# Mutating a minibinder against a bacterial cupin

The target was a cupin from Gammaproteobacteria, possibly one domain of a larger protein.

Target sequence: MKNFYFCKILSLLVLIVWSGQLYAADAPLNTTFELPAMLQGQEMRIVEVNLAPGQASSPHRHNAHVYVYVLQGEVEMQVRGGPIRRLKVGDTFYELPDDIHQVSRNVSTSAPAKFLVHMIKKAGEPATVPVP

Starting minibinder, 67 residues: MLEKISLKEFEELREKSNDPNTKTFKLKGGFEITFNVIAVSKDEIIGMFVILKDGEPIETIYFRYKQ

Predicted structure:
């Protein structure tokens, strides 16, 4: 019991106190998956984005198919030339490879915002490219 | 935390929710990918991503994201 119980407790504590896994579990998600061989040269990238109160990203592009899911807070997002969308928890946003993400901002001056970004992109290329 | 899950795990979690967000992208070469994301609870979402070739599913990836 002691060794088995301590192994289970230590496994949970190692997940909490093992600096690598614990700190990696607290870091924003940024993970890449290989796609099937028929889509060679492509990858799926999944990124968690956190915006502090009042924070906005500069205009950028991903050169990717992008699927956004809002996890926390409320944000505004716009593809250049399209309407500004106000998004809350559970709302989604989409981008195509030629789209420029013009607006990405946390509308709150007091609470953080968080969203999950899924990208289908060329492997080895940057996930985000600044745009004037 | 994000992790891949099995079809069985996905179906068990899906039964707790019935409001999927679905989006299909057309890719090059007759490929498509369908994103299907479901909130299971306040701090847990699951996803099913279907890759298709010429309208035929060729692979499905299941994810769980837990805040």

The site lay mostly on the target's β-strands, where nonpolar Phe33, Met44, Ile46, Leu116 and Ile120 mixed with His65, Tyr67, Tyr69 and His118. All structures and effects on binding were computed with a predictive model, not measured. Each mutant was made from, and compared with, the best design so far, called the parent.

## 1. F25W, L27V and F63L

On binder strand 2, Phe25 touched target His65, Val66, Tyr94 and Leu96, and Leu27 touched target His65. On strand 5, Phe63 met target Phe33, Met44 and Ile46. Swapped into the parent, these mutations severely impaired predicted binding. No reliable pose emerged, so contacts could not explain the loss.

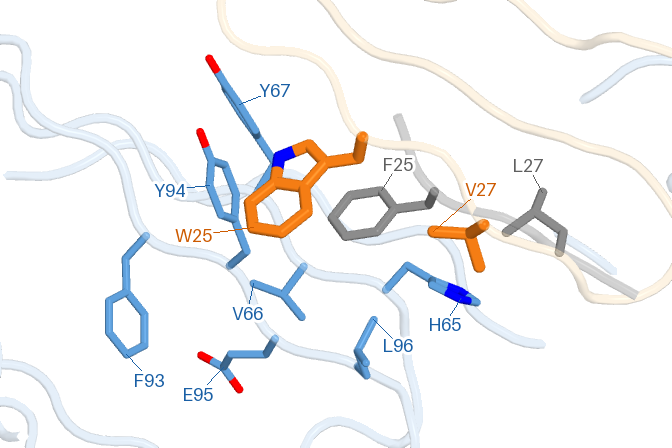
F25W and L27V overlaid on the parent's pose near target His65, Val66 and Tyr94, with old side chains gray, new ones orange and target residues blue. The close-ups each come from a single predicted structure, whose polar contacts are dashed; some don't hold up in repeat predictions, and the text doesn't count them.

## 2. F35I

Phe35, on binder strand 3, lay against target Met44, Tyr67, His118 and Ile120. The predicted outcome was a gain of affinity, and F35I was kept. Isoleucine retained all but the Ile120 contact. Elsewhere, binder Gln67 gained a hydrogen bond to target Lys114, while binder Asn21 lost its hydrogen bonds. The smaller side chain may have let the surfaces settle together differently.

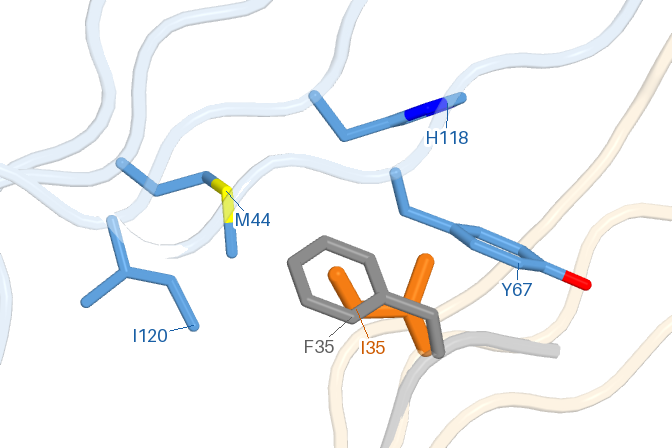
F35I with target Met44, Tyr67, His118 and Ile120.

## 3. L27K

Binder Leu27 rested on target His65 and Ile120. L27K was predicted to strongly disfavor complex formation. Lysine kept both contacts and hydrogen-bonded to target Gln42 and His65, but binder Ile35 and Phe63 lost some packing. The new bonds probably could not repay the cost of partly shielding a charge from water.

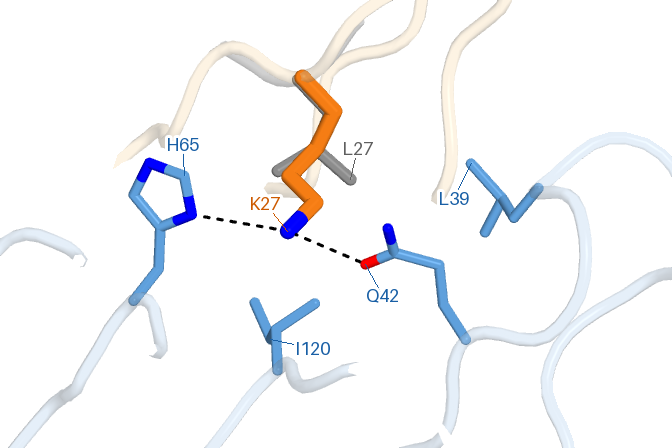
L27K with target Leu39, Gln42, His65 and Ile120.

## 4. G47I

Gly47, on binder strand 4, made no consistent target contact. Introduced into the binder, G47I improved the computed affinity and was carried forward. Isoleucine reached target His118, as did binder Phe49. It may have filled a gap, and it generally suits a β-strand better than flexible glycine.

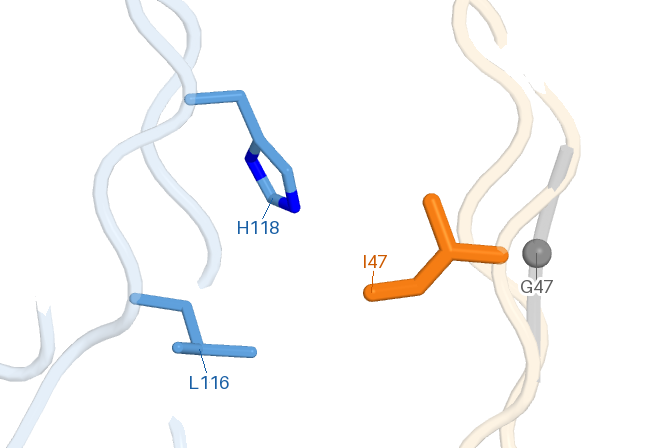
G47I with target Leu116 and His118.

## 5. I33L

Ile33, on binder strand 3, touched target Leu35 and Ile120. The mutant was predicted to be affinity-lowering. Leucine held on to Ile120 but lost Leu35. Since the two side chains are isomers, shape probably mattered: isoleucine branches next to the backbone, at the β-carbon, which favors strands.

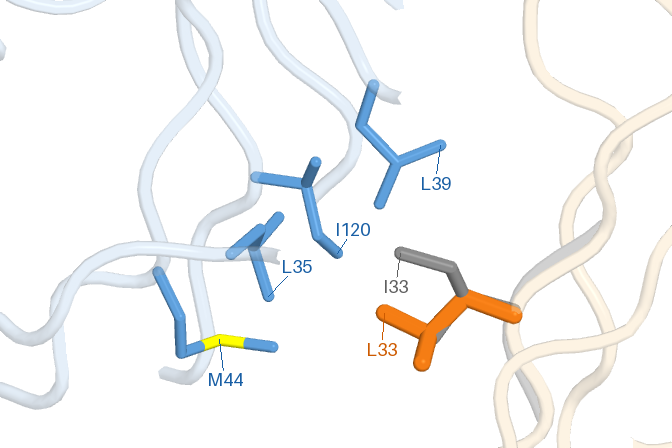
I33L with target Leu35, Leu39, Met44 and Ile120.

## 6. K28E

Lys28, on binder strand 2, had no lasting contact with the target. The model judged K28E inconsequential, and the parent stayed. Glutamate found no partner either, suggesting that the charge here was too remote to matter.

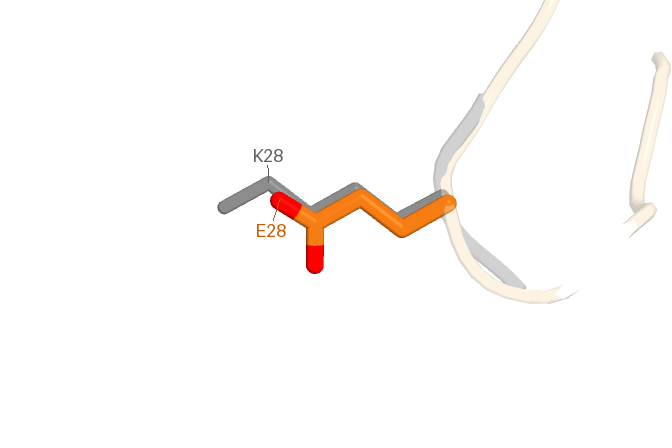
K28E, with no target residue near enough to draw.

## 7. L2I, F63I and Y65L

Leu2, on binder strand 1, touched target Leu29, Thr31, Phe33 and Ile46, sharing the last two with binder Phe63. Binder Tyr65 met target Leu29, Leu71 and Leu116 and hydrogen-bonded to Glu48. Together, the mutations impaired predicted binding. Ile2 lost target Thr31, Ile63 lost Ile46, and Leu65 lost Leu71 and the hydrogen bond. Thinner packing was a plausible cause, though no single mutation could be blamed.

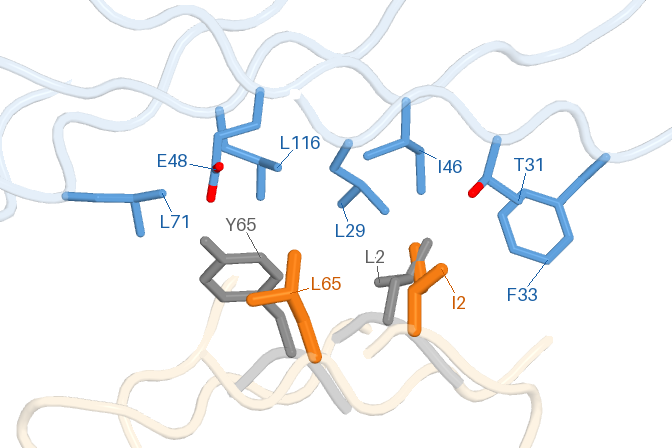
L2I and Y65L with target Leu29, Phe33, Glu48 and Leu71.

## 8. L2S, N21D and T22E

Binder Leu2 lay on the patch around target Phe33. On binder strand 2, Asn21 touched target Thr92 and Thr22 grazed target Tyr67. The predicted outcome was a large loss of affinity, with no trustworthy pose. Removing a nonpolar side chain or adding negative charges could each have contributed.

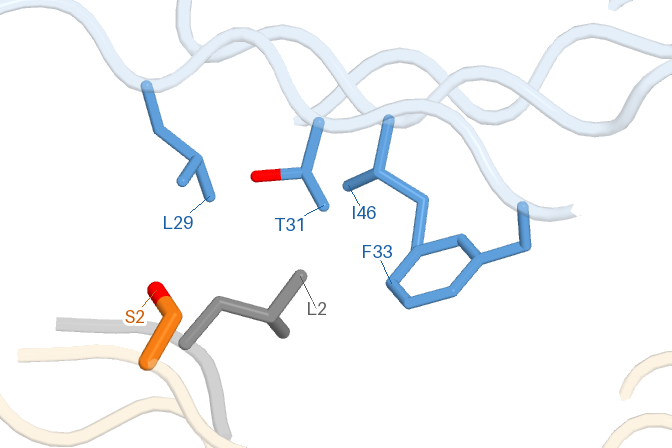
L2S overlaid on the parent's pose near target Leu29, Thr31, Phe33 and Ile46.

## 9. F10Y, A39P and F49I

Binder Phe10, in the helix, had no regular target contact, and Ala39, on strand 3, only brushed target Tyr69. Phe49, on strand 4, met target Met44, Ile46 and His118. The combination was predicted to favor complex formation and became the parent.

Tyr10 and Pro39 added no contacts, and Ile49 kept only Met44. Binder Ile35 regained target Met44 and binder Asn21 regained target Tyr69, while binder Ile47 lost target His118. Less bulk at position 49 may have let neighbors reseat, but the mutations were not tested separately.

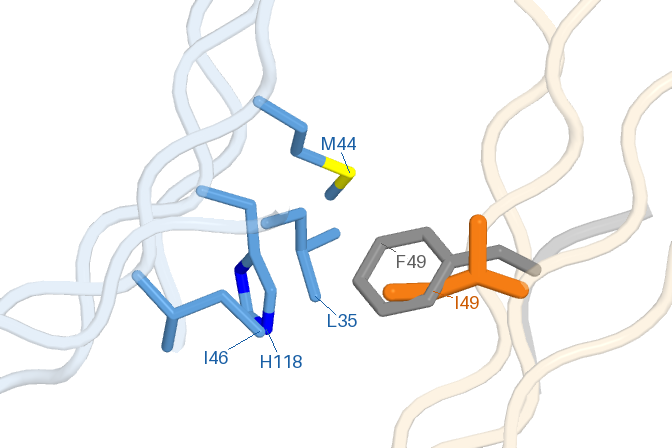
F49I with target Leu35, Met44, Ile46 and His118.

## 10. L27Y, F63W and Q67K

Binder Leu27 touched target Leu39 and His65, and binder Phe63 touched target Phe33 and Ile46. The binder's terminal Gln67 skimmed target Leu71, Gln72 and Lys114. Introduced together, the mutations compromised modelled affinity. Yet Tyr27 added target Ile120 and a hydrogen bond to His65, Trp63 added Thr31, and Lys67 bonded to the Leu71 backbone. Binder Phe25 lost target Tyr94, so the larger rings perhaps disturbed the fit.

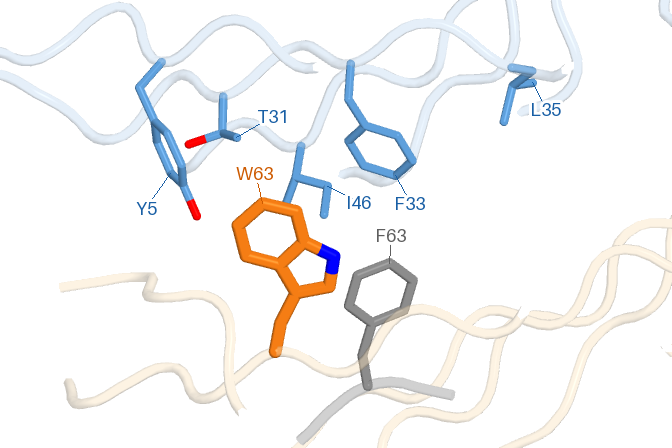
F63W with target Thr31, Phe33 and Ile46.

## 11. Y65L

Tyr65, on binder strand 5, hydrogen-bonded to target Glu48 and leaned on Leu71 and Leu116. Alone, Y65L was predicted to be affinity-preserving, and the parent stayed. Leucine lost the bond but kept both nonpolar contacts, and binder Ile47 reached target Leu116. Packing apparently sufficed here.

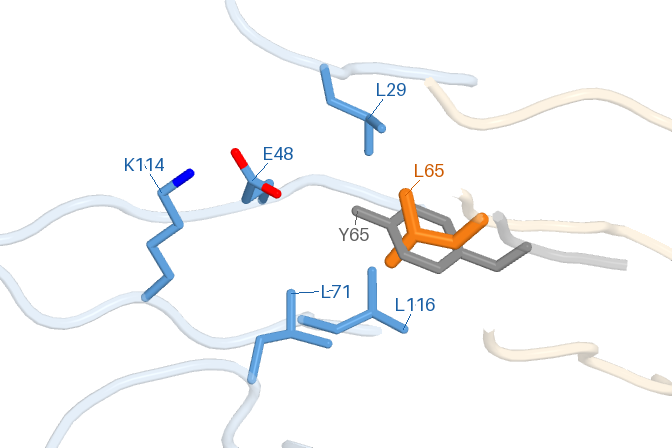
Y65L with target Glu48, Leu71 and Leu116.

## 12. I49V

Binder Ile49 sat against target Met44. The computed verdict on I49V was detrimental. Valine still touched Met44, so the contacts offered no explanation. Being one carbon smaller, it may have filled the space less well.

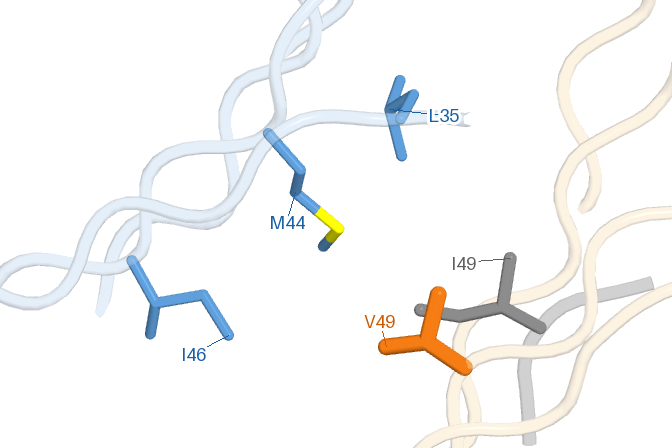
I49V with target Leu35, Met44 and Ile46.

## 13. L2V, K23E and I49E

Binder Leu2 touched target Ile46, binder Lys23 lay along target Tyr67 and Tyr94, and binder Ile49 met target Met44. Swapped into the parent, the mutations greatly impaired predicted binding. The binder took a different pose, with Val2 on target Tyr67 and Tyr94, Glu23 on Phe33, and Glu49 hydrogen-bonded to His118. Carboxylates may have suited the original nonpolar and aromatic surroundings poorly.

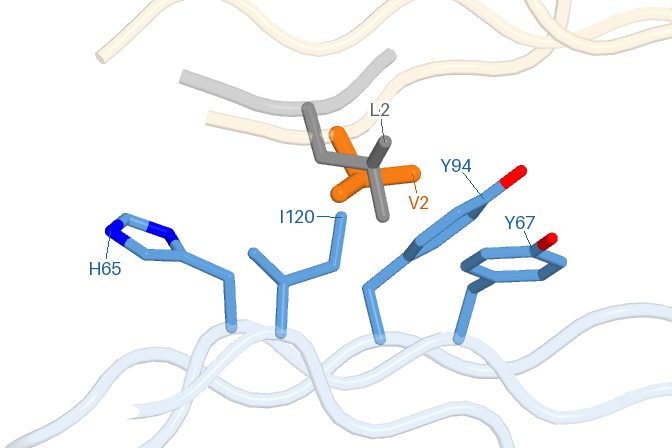
L2V with target His65, Tyr67 and Tyr94, the parent overlaid on the mutant's pose.

## 14. N21S

Binder Asn21 touched target Tyr69 and Thr92. The predicted outcome was essentially no change in affinity, and N21S was not kept. Serine retained only Tyr69, and binder Val37 lost target Tyr67, suggesting that the lost contacts contributed little.

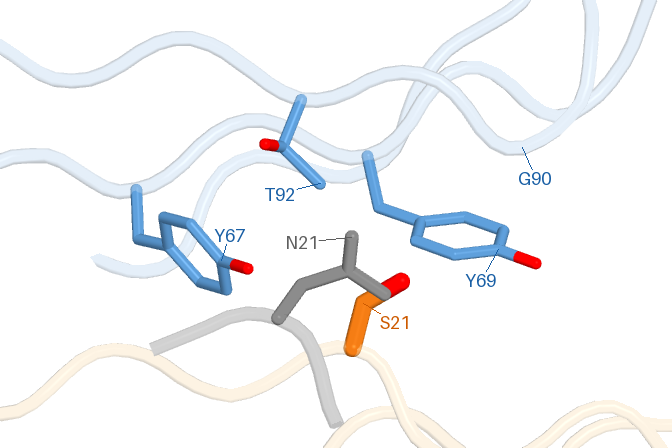
N21S with target Tyr67, Tyr69 and Thr92.

## 15. I33V

Binder Ile33 now touched only target Ile120. I33V was predicted to leave complex formation about the same, so the parent remained. Valine kept that contact, and binder Ile51 gained target Leu35. Unlike leucine, valine shares isoleucine's β-branching, which may explain the tolerance.

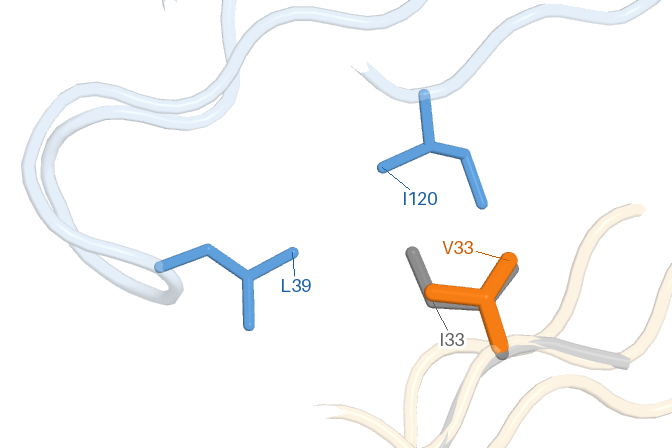
I33V with target Leu39 and Ile120.

## 16. I33Y

Binder Ile33, against target Ile120, was next changed to tyrosine. This sharply compromised the expected affinity. Tyrosine still touched Ile120, but contacts shifted elsewhere: binder Ile35 lost target Met44, which binder Phe63 picked up, and binder Asn21 lost target Tyr69. The ring was probably too bulky for this position.

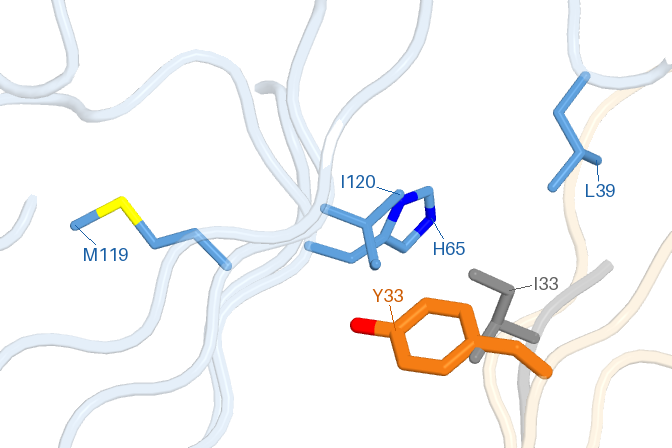
I33Y with target Leu39, His65 and Ile120.

## The final design and what the target wants

The best design was mutant 9, which carried F10Y, F35I, A39P, G47I and F49I. It had a confidently modelled interface and was predicted to bind far better than the start.

Final sequence: MLEKISLKEYEELREKSNDPNTKTFKLKGGFEITINVIPVSKDEIIIMIVILKDGEPIETIYFRYKQ

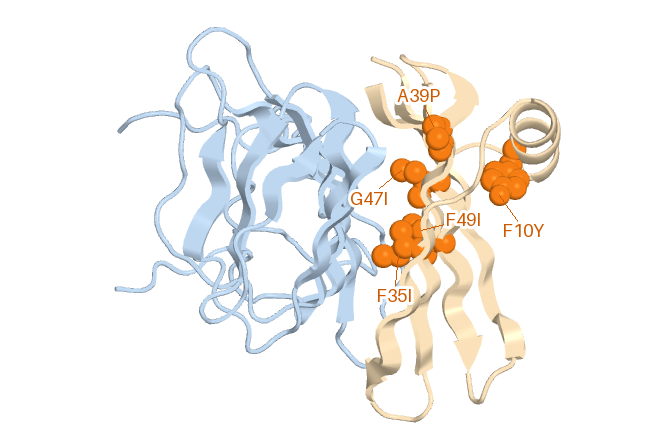
The final complex, with the target pale blue, the binder pale orange and the mutated side chains as orange spheres.

The predictions favored a largely nonpolar sheet with β-branched side chains at its center. In the binder, that meant isoleucine at 35 against target Met44, Tyr67 and His118, isoleucine over glycine at 47, isoleucine over valine at 49 against target Met44, and either isoleucine or valine at 33 against target Ile120.

Around this center, binder Phe25 and Leu27 covered the region of target His65, while binder Leu2 and Phe63 covered that of target Ile46. Replacing them always lowered predicted binding, although only Leu27 was changed alone. Binder position 65 accepted tyrosine or leucine, and positions 21 and 28 tolerated the polar swaps tried.

The predictions argued against lysine at 27, against leucine or tyrosine at 33 and, less certainly, against new acidic residues or larger rings in the interface. Overall, they favored well-fitted nonpolar packing over extra hydrogen bonds.